Design review of a nanobody against a bacterial DUF4325 domain-containing protein

The target is a bacterial protein containing a DUF4325 domain, and the sequence used may be just one domain of it. The site lies toward its C-terminal end, across a helix, a neighboring strand and the turns around them.

Target sequence: MNKKPEIIINIYDYAGSFAENKDVARTIREKYLFPALKEGKHVILDYSKVDSTTQSFTHALISSAIKNFKEDFFNIVSFKSCTETVRDIIGIVTEYMQKHI

Starting binder, a 126-residue nanobody: DVQLVESGGGLVQAGGSLRLSCAASGFTFSSNTMYWGRQAPGKGREWVSGILSDGSATAYASSVKGRFTISRDNAKNTLYLQMNNLKPEDTALYYCVKRVYRSSGDEFTLRYKDYWGQGTQVTVSS

Folding the sequences together gives this model.
């Protein structure tokens, strides 16, 4: 019964409308994303008010989580309210990381 | 409904160049990140390069970085791969790829389905 509890991580609250700072991404990852994933909670990465991001921010935020949690990451993490630009960057970083480390 | 038709392959000497094209239809091309993939004889499929929907950023496999250039023309619904300084190890069937992530409403996950074209053969002789 684990009706999966959900954790919402509001990217804008930490990174602002242009999410680019790699240190902020690492902080979000280590303080919020990893603990939720270790507890088996579903995580929503909410990009409301985020207009754009960078490949480096996105890599810092999600790449090690994908490596450590593998199929679980794909099943329990979702991305919400992404602009087309943000969605594109998440996609290309995900593909690049799986081919290059 | 999604259709991806690659062209521009052929036989070329090592050190030569080719330009591949992919004509896309059945979806809104200008709203989609696009990729090139390839499959060498006896090998699995390999990701080669990707480009954001507006062309503002690109990524490349390390084996082709500096030699291949991905580009797109959204007015023509066409994806391109300029291949320079070709090597025999670049010999492969080259595919245009559209990746579709699973989504519901304004949420998506990284689980996906790929749509591949028929491919265009590139053969590099030494």
């Amino acid at each position: 019964m684990n009706k999966k509890p959900e954790i919402i991580i509001n990217i804008y609250d930490y990174a602002g409308s242009f999410a680019e700072n790699k240190d902020v991404a690492r902080t979000i990852r280590e303080k919020y994303l990893f603990p939720a994933l270790k507890e088996g909670k579903h995580v929503i990465l909410d990009y409301s008010k985020v207009d754009s991001t960078t490949q480096s921010f996105t890599h810092a935020l999600i790449s090690s989580a994908i490596k450590n949690f593998k199929e679980d990451f794909f099943n329990i993490v979702s991305f919400k309210s992404c602009t087309e630009t943000v969605r594109d960057i998440i996609g290309i970083v995900t593909e690049y990381m799986q081919k290059h480390i | 409904d999604v259709q991806l038709v690659e062209s521009g392959g052929g036989l070329v000497q090592a050190g030569g160049s080719l330009r591949l094209s992919c004509a896309a239809s059945g979806f809104t091309f200008s709203s989609n990140t696009m990729y090139w993939g390839r499959q060498a004889p006896g090998k699995g499929r390999e990701w080669v390069s990707g480009i954001l929907s507006d062309g503002s950023a690109t990524a490349y496999a390390s084996s082709v970085k500096g030699r291949f250039t991905i580009s797109r023309d959204n007015a023509k619904n066409t994806l391109y791969l300029q291949m320079n300084n070709l090597k025999p190890e670049d010999t492969a069937l080259y595919y245009c790829v559209k990746r579709v992530y699973r989504s519901s409403g304004d949420e998506f996950t990284l689980r996906y389905k790929d749509y591949w074209g028929q491919g265009t053969q590139v053969t590099v002789s030494s």

Residues are numbered sequentially along each chain, not by an antibody scheme. All structures and binding effects here are computed rather than measured. Each mutant makes one substitution in the baseline, the best binder so far, and is compared with it.

Mutant 1. When Ser53 to His is modeled in CDR2, the complex is about as stable as before. Histidine keeps serine's backbone and side-chain hydrogen bonds to the target's Asp88 and adds contact with its Glu84. The binder's Ala59 loses touch with the target's Ile92, which may offset that gain.

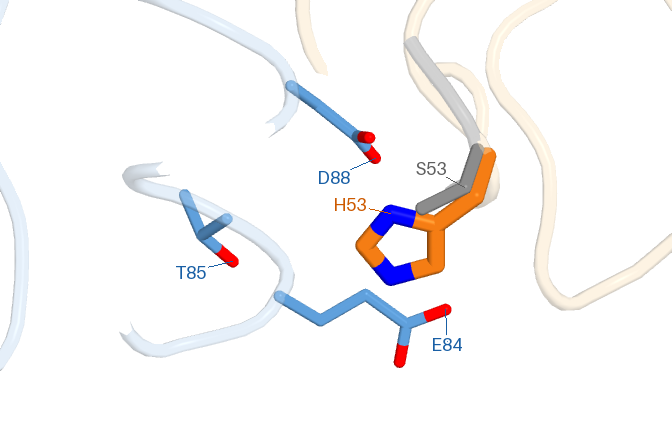
Ser53 to His beside target Glu84, Thr85 and Asp88, with the old side chain gray, the new one orange and target residues blue. Throughout, dashed lines are the polar contacts of just the one model drawn; the text follows the consensus of the predictions, so the two can differ.

Mutant 2. Arg99 to Asn in CDR3 is expected to weaken binding greatly. Arginine forms a salt bridge with the target's Glu95, whereas the mutant cannot be placed reliably on the target. Asparagine is short and neutral, so lost reach and charge are a plausible cause.

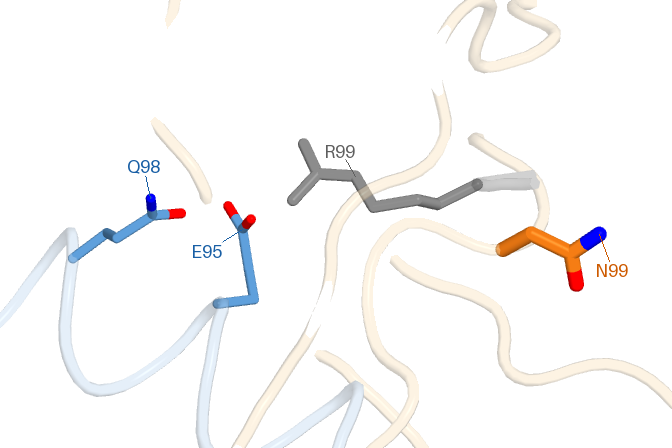
Arg99 to Asn, laid onto the earlier design's pose, with target Glu95 and Gln98.

Mutant 3. Given Asn32 to Lys in CDR1, the mutant is expected to fall short of the baseline. Asparagine only grazes the target's Glu84, and lysine finds no steady partner despite that nearby acid. The binder's Ser31 loses its hydrogen bond to Glu84, while its Arg99 gains one to the target's Gln98. The longer side chain may unsettle CDR1.

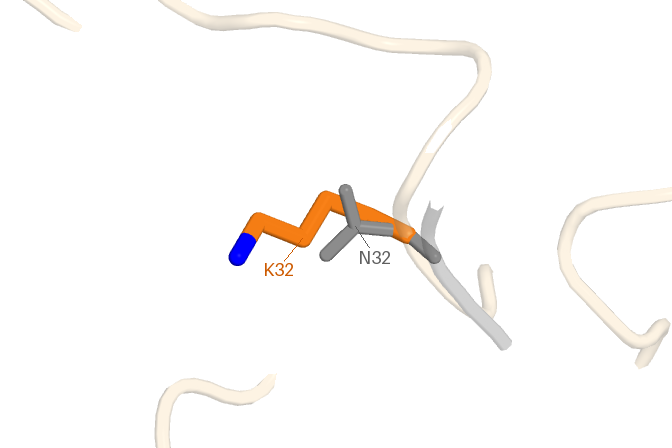
Asn32 to Lys, with no target residue close enough to be drawn.

Mutant 4. Put simply, Arg99 to Tyr makes the modeled binder stick far less tightly. Again no dependable pose emerges to replace the one with the salt bridge to the target's Glu95. Tyrosine is large but uncharged, which suggests that bulk alone cannot stand in for arginine.

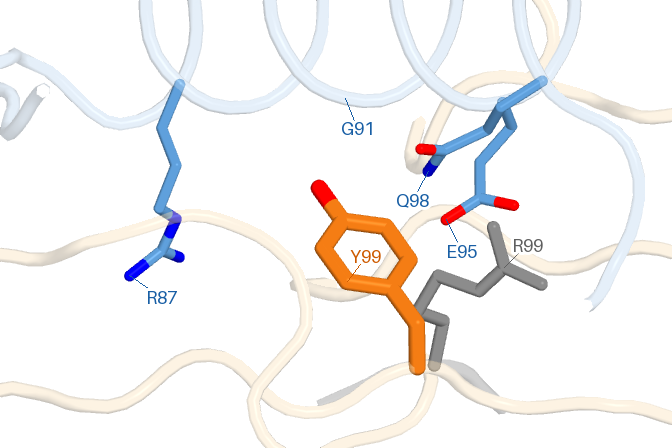
Arg99 to Tyr, with target Arg87, Gly91, Glu95 and Gln98.

Mutant 5. With Glu107 to Val in CDR3, predicted binding is essentially unaffected. Valine gives up a hydrogen bond to the target's Ser78 but still rests against its Lys80. The binder's Ser31 also loses its bond to the target's Glu84, and the binder's Asp106 loses some contact with Lys80. The acid at 107 appears dispensable.

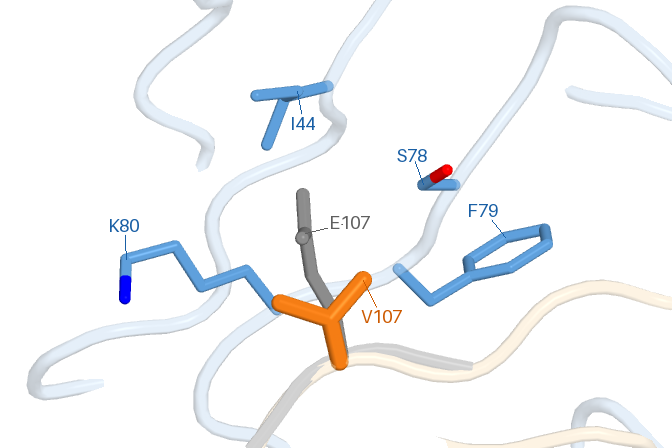
Glu107 to Val, with target Ile44, Ser78, Phe79 and Lys80.

Mutant 6. The Leu52 to Ile variant, in CDR2, is predicted to bind far more tightly and becomes the baseline. Both isomers touch the target's Asp88, Ile89 and Ile92, so local contacts do not explain the gain. The additions are in the framework, where the binder's Arg45 makes a backbone hydrogen bond to the target's His100, and the binder's Trp47 bonds backbone to backbone with the target's Lys99 and meets its Ile101. The beta-branched side chain may subtly reseat the binder along the helix.

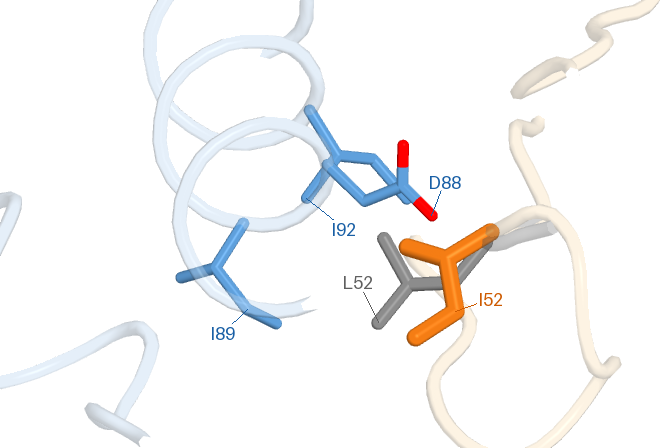
Leu52 to Ile, with target Asp88, Ile89 and Ile92.

Mutant 7. When Phe108 to Tyr is modeled in CDR3, the complex is destabilized. Phenylalanine nestles among the target's Phe79, Cys82, Arg87 and Ile90. Tyrosine keeps the backbone bond to Phe79 but loses Ile90, suggesting that its hydroxyl fits this largely nonpolar pocket poorly. The binder's Glu107 gains contact with the target's Ser78, but the two new framework hydrogen bonds disappear, as does the contact between binder Ile52 and target Ile89.

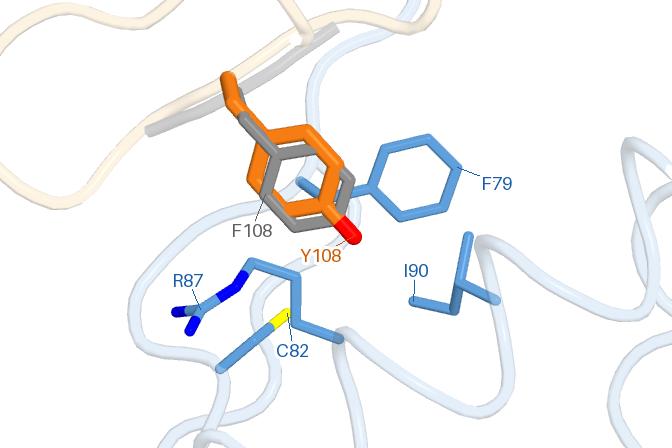
Phe108 to Tyr, with target Phe79, Cys82, Arg87 and Ile90.

Mutant 8. Ser53 to His, now alongside Ile52, is expected to improve binding and is carried forward. Histidine preserves both hydrogen bonds to the target's Asp88 and lies against its Glu84, Thr85 and Asp88, though the binder's Arg45 loses its bond to the target's His100. The ring covers more of the helix than in mutant 1, perhaps because Ile52 positions it differently. A neutral substitution can be worth retesting after its neighbor changes.

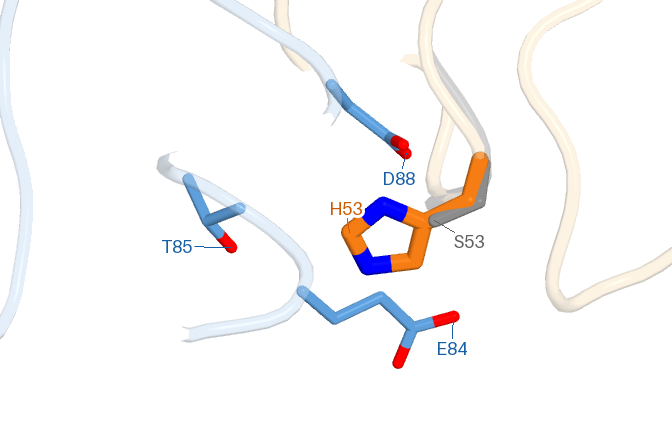
Ser53 to His, with target Glu84, Thr85 and Asp88.

Mutant 9. Given Asp106 to Asn in CDR3, the mutant is expected to roughly equal the baseline, which stays. The salt bridge to the target's Lys80 goes, but asparagine still touches that lysine and keeps both hydrogen bonds to the target's Ser81. The binder's Glu107 adds contact with the target's Ser78. Shape and hydrogen bonding seem to matter more here than charge.

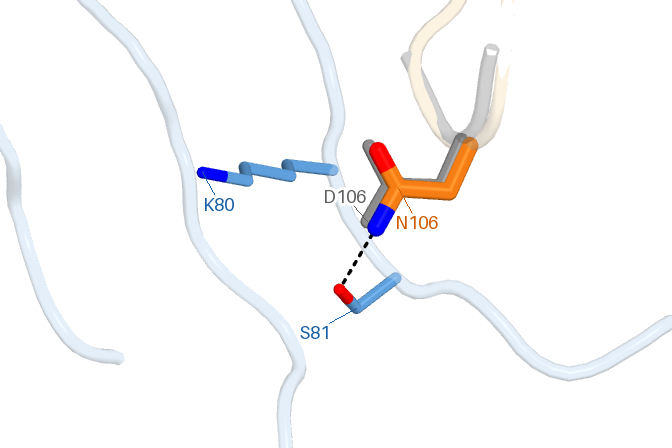
Asp106 to Asn, with target Lys80 and Ser81.

Mutant 10. Arg99 to Ile makes the binder stick far less tightly in the prediction. In this baseline, arginine lies against the target's Glu95 and hydrogen-bonds to its Gln98, and isoleucine keeps only the first contact. The binder's Thr33 gains contact with the target's Ile92, while binder Ala59 and Arg111 lose their packing against target Ile92 and Phe74, respectively. All three replacements point to a need for arginine's long reach and charged, hydrogen-bonding tip.

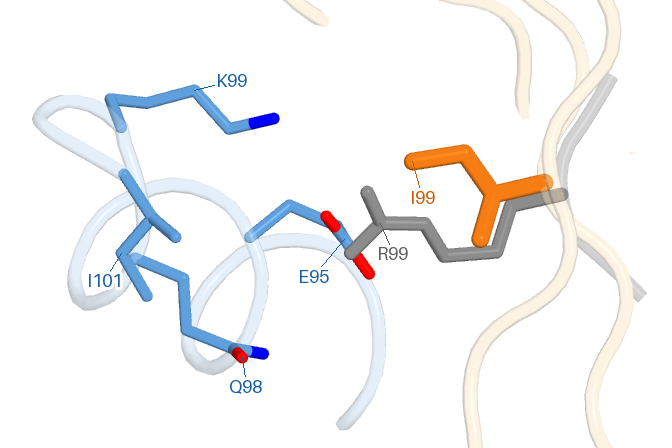
Arg99 to Ile, with target Glu95, Gln98, Lys99 and Ile101.

Mutant 11. With Thr33 to Ala in CDR1, predicted binding improves, and this mutant becomes the baseline. Threonine's hydrogen bond to the target's Asp88 gives way to simple contact, and the binder's Ser31 loses its bond to the target's Glu84. The contacts do not explain the gain. Possibly a smaller side chain sits more easily beside Asp88, which the binder's His53 already engages.

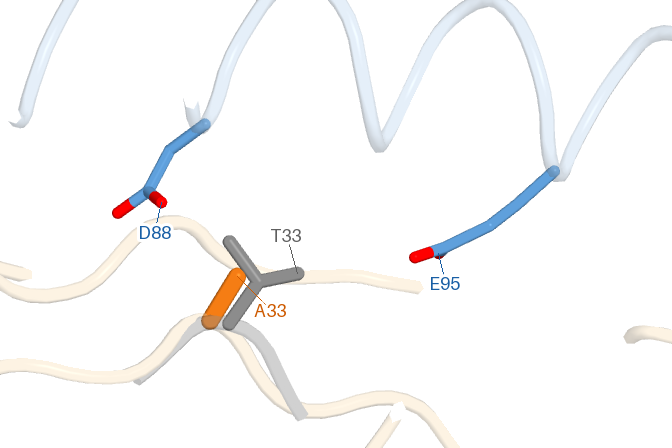
Thr33 to Ala, with target Asp88 and Glu95.

Mutant 12. The Tyr35 to Ile variant, at the end of CDR1, is predicted to bind about as tightly as the baseline and is not kept. Either side chain leans on the target's Glu95, and nothing else changes. The aromatic ring and its hydroxyl appear unnecessary for that contact.

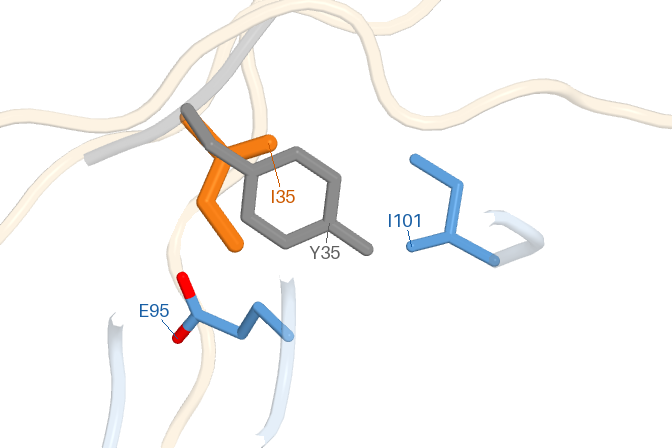
Tyr35 to Ile, with target Glu95 and Ile101.

Mutant 13. When Tyr101 to Gly is modeled in CDR3, the complex is greatly destabilized. Tyrosine covers the target's Gly91 and hydrogen-bonds to its backbone, while the mutant's placement is uncertain. A glycine in a helix leaves room for a ring to approach closely. Removing that ring probably forfeits the fit and may also loosen CDR3.

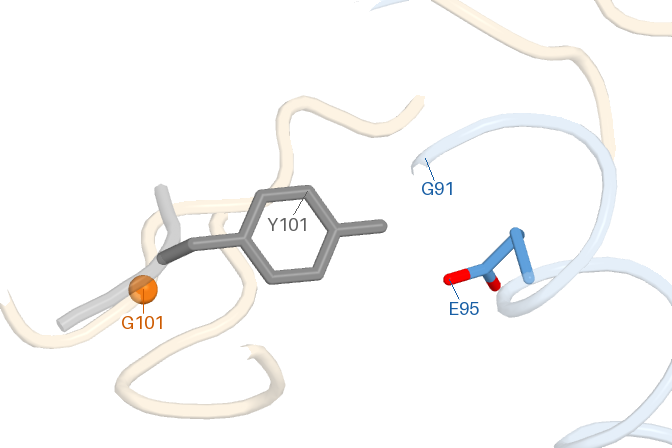
Tyr101 to Gly, with target Gly91 and Glu95.

Mutant 14. Gly50 to Lys in CDR2 is expected to weaken binding greatly. Glycine just brushes the target's Ile92, and lysine only skims its Glu95, forming no salt bridge. The binder's Trp47, Ala59 and Arg99 lose their packing against the target's Tyr96, Ile92 and Glu95, respectively. A long side chain here probably pushes the two surfaces apart.

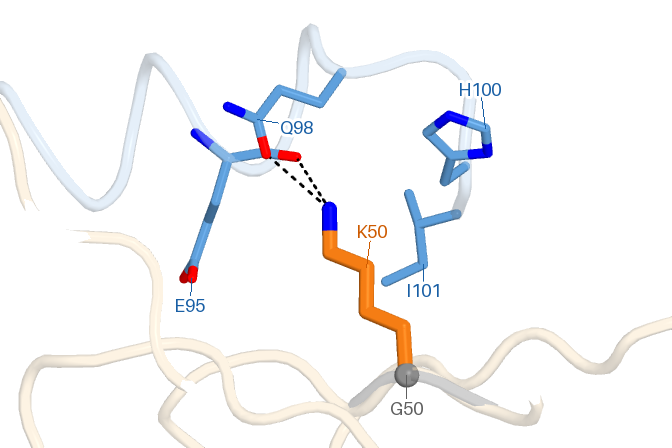
Gly50 to Lys, with the old binder laid onto the new pose and target Glu95, Gln98, His100 and Ile101 drawn.

Mutant 15. Given Phe108 to Leu, the mutant is expected to fall short of the baseline. Leucine retains the backbone bond to the target's Phe79 and contact with its Phe79 and Cys82, but no longer reaches its Arg87 or Ile90. Both replacements at 108 lose Ile90, suggesting that the pocket prefers a plain phenyl ring.

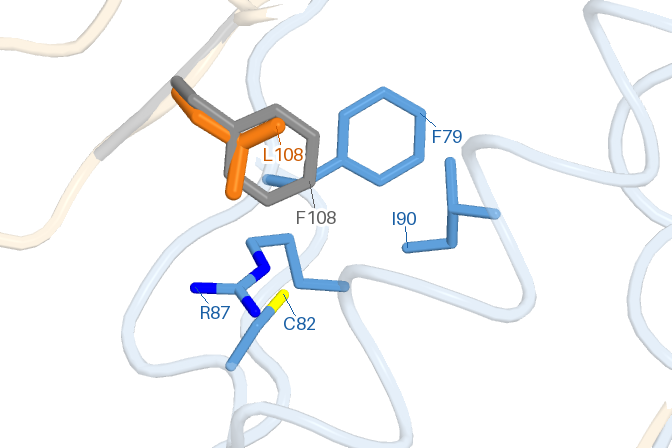
Phe108 to Leu, with target Phe79, Cys82, Arg87 and Ile90.

Mutant 16. Ser31 to Thr in CDR1 leaves the modeled binder sticking about as before, so the baseline stands. Threonine keeps the backbone hydrogen bond to the target's Arg87 and adds contact with its Glu84, to no clear benefit. A bond made through the backbone can plausibly accommodate either small side chain.

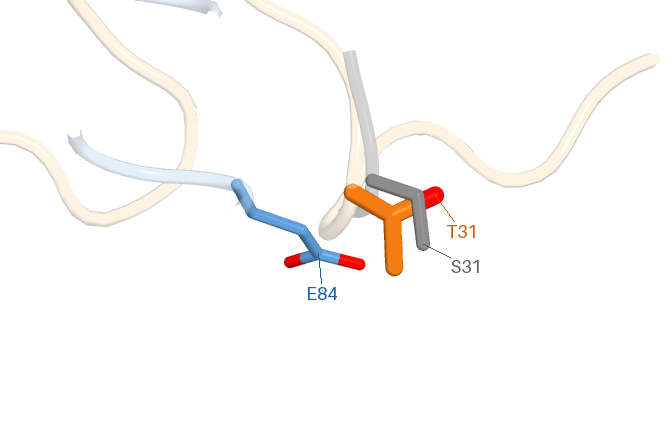
Ser31 to Thr, with target Glu84.

The best design overall is mutant 11, which combines Leu52 to Ile, Ser53 to His and Thr33 to Ala. Its modeled interface is confident, and it is predicted to bind far better than the starting nanobody.

Final sequence: DVQLVESGGGLVQAGGSLRLSCAASGFTFSSNAMYWGRQAPGKGREWVSGIIHDGSATAYASSVKGRFTISRDNAKNTLYLQMNNLKPEDTALYYCVKRVYRSSGDEFTLRYKDYWGQGTQVTVSS

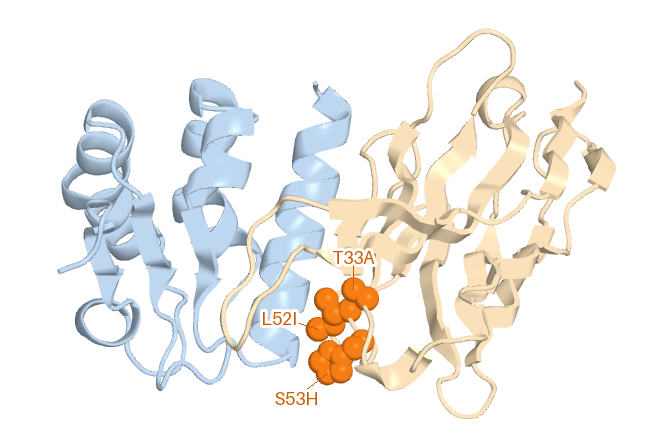
The final complex, with the target pale blue, the binder pale orange and side chains that differ from the start as orange spheres.

Along the target's helix, the predictions favor a binder with Arg99 reaching Glu95 and Gln98, and Tyr101 covering Gly91. Around the target's Asp88, they favor beta-branched Ile52, hydrogen-bonding His53 alongside it, and a small Ala33. At the target's strand, they favor the binder's Phe108, bonded through its backbone to Phe79 with its ring reaching Ile90. The binder's Trp47, against the helix, and Leu110, among the target's Phe73, Phe74, Phe79 and Thr94, also make extensive contact but remain untested.

Binder positions 31, 35, 106 and 107 tolerate the one substitution tried at each, so neither acid near the target's Lys80 seems essential on its own. The predictions argue against replacing Arg99 with a neutral residue, removing the ring at 101, putting tyrosine or leucine at 108, or placing lysine at 32 or 50, even with target acids nearby.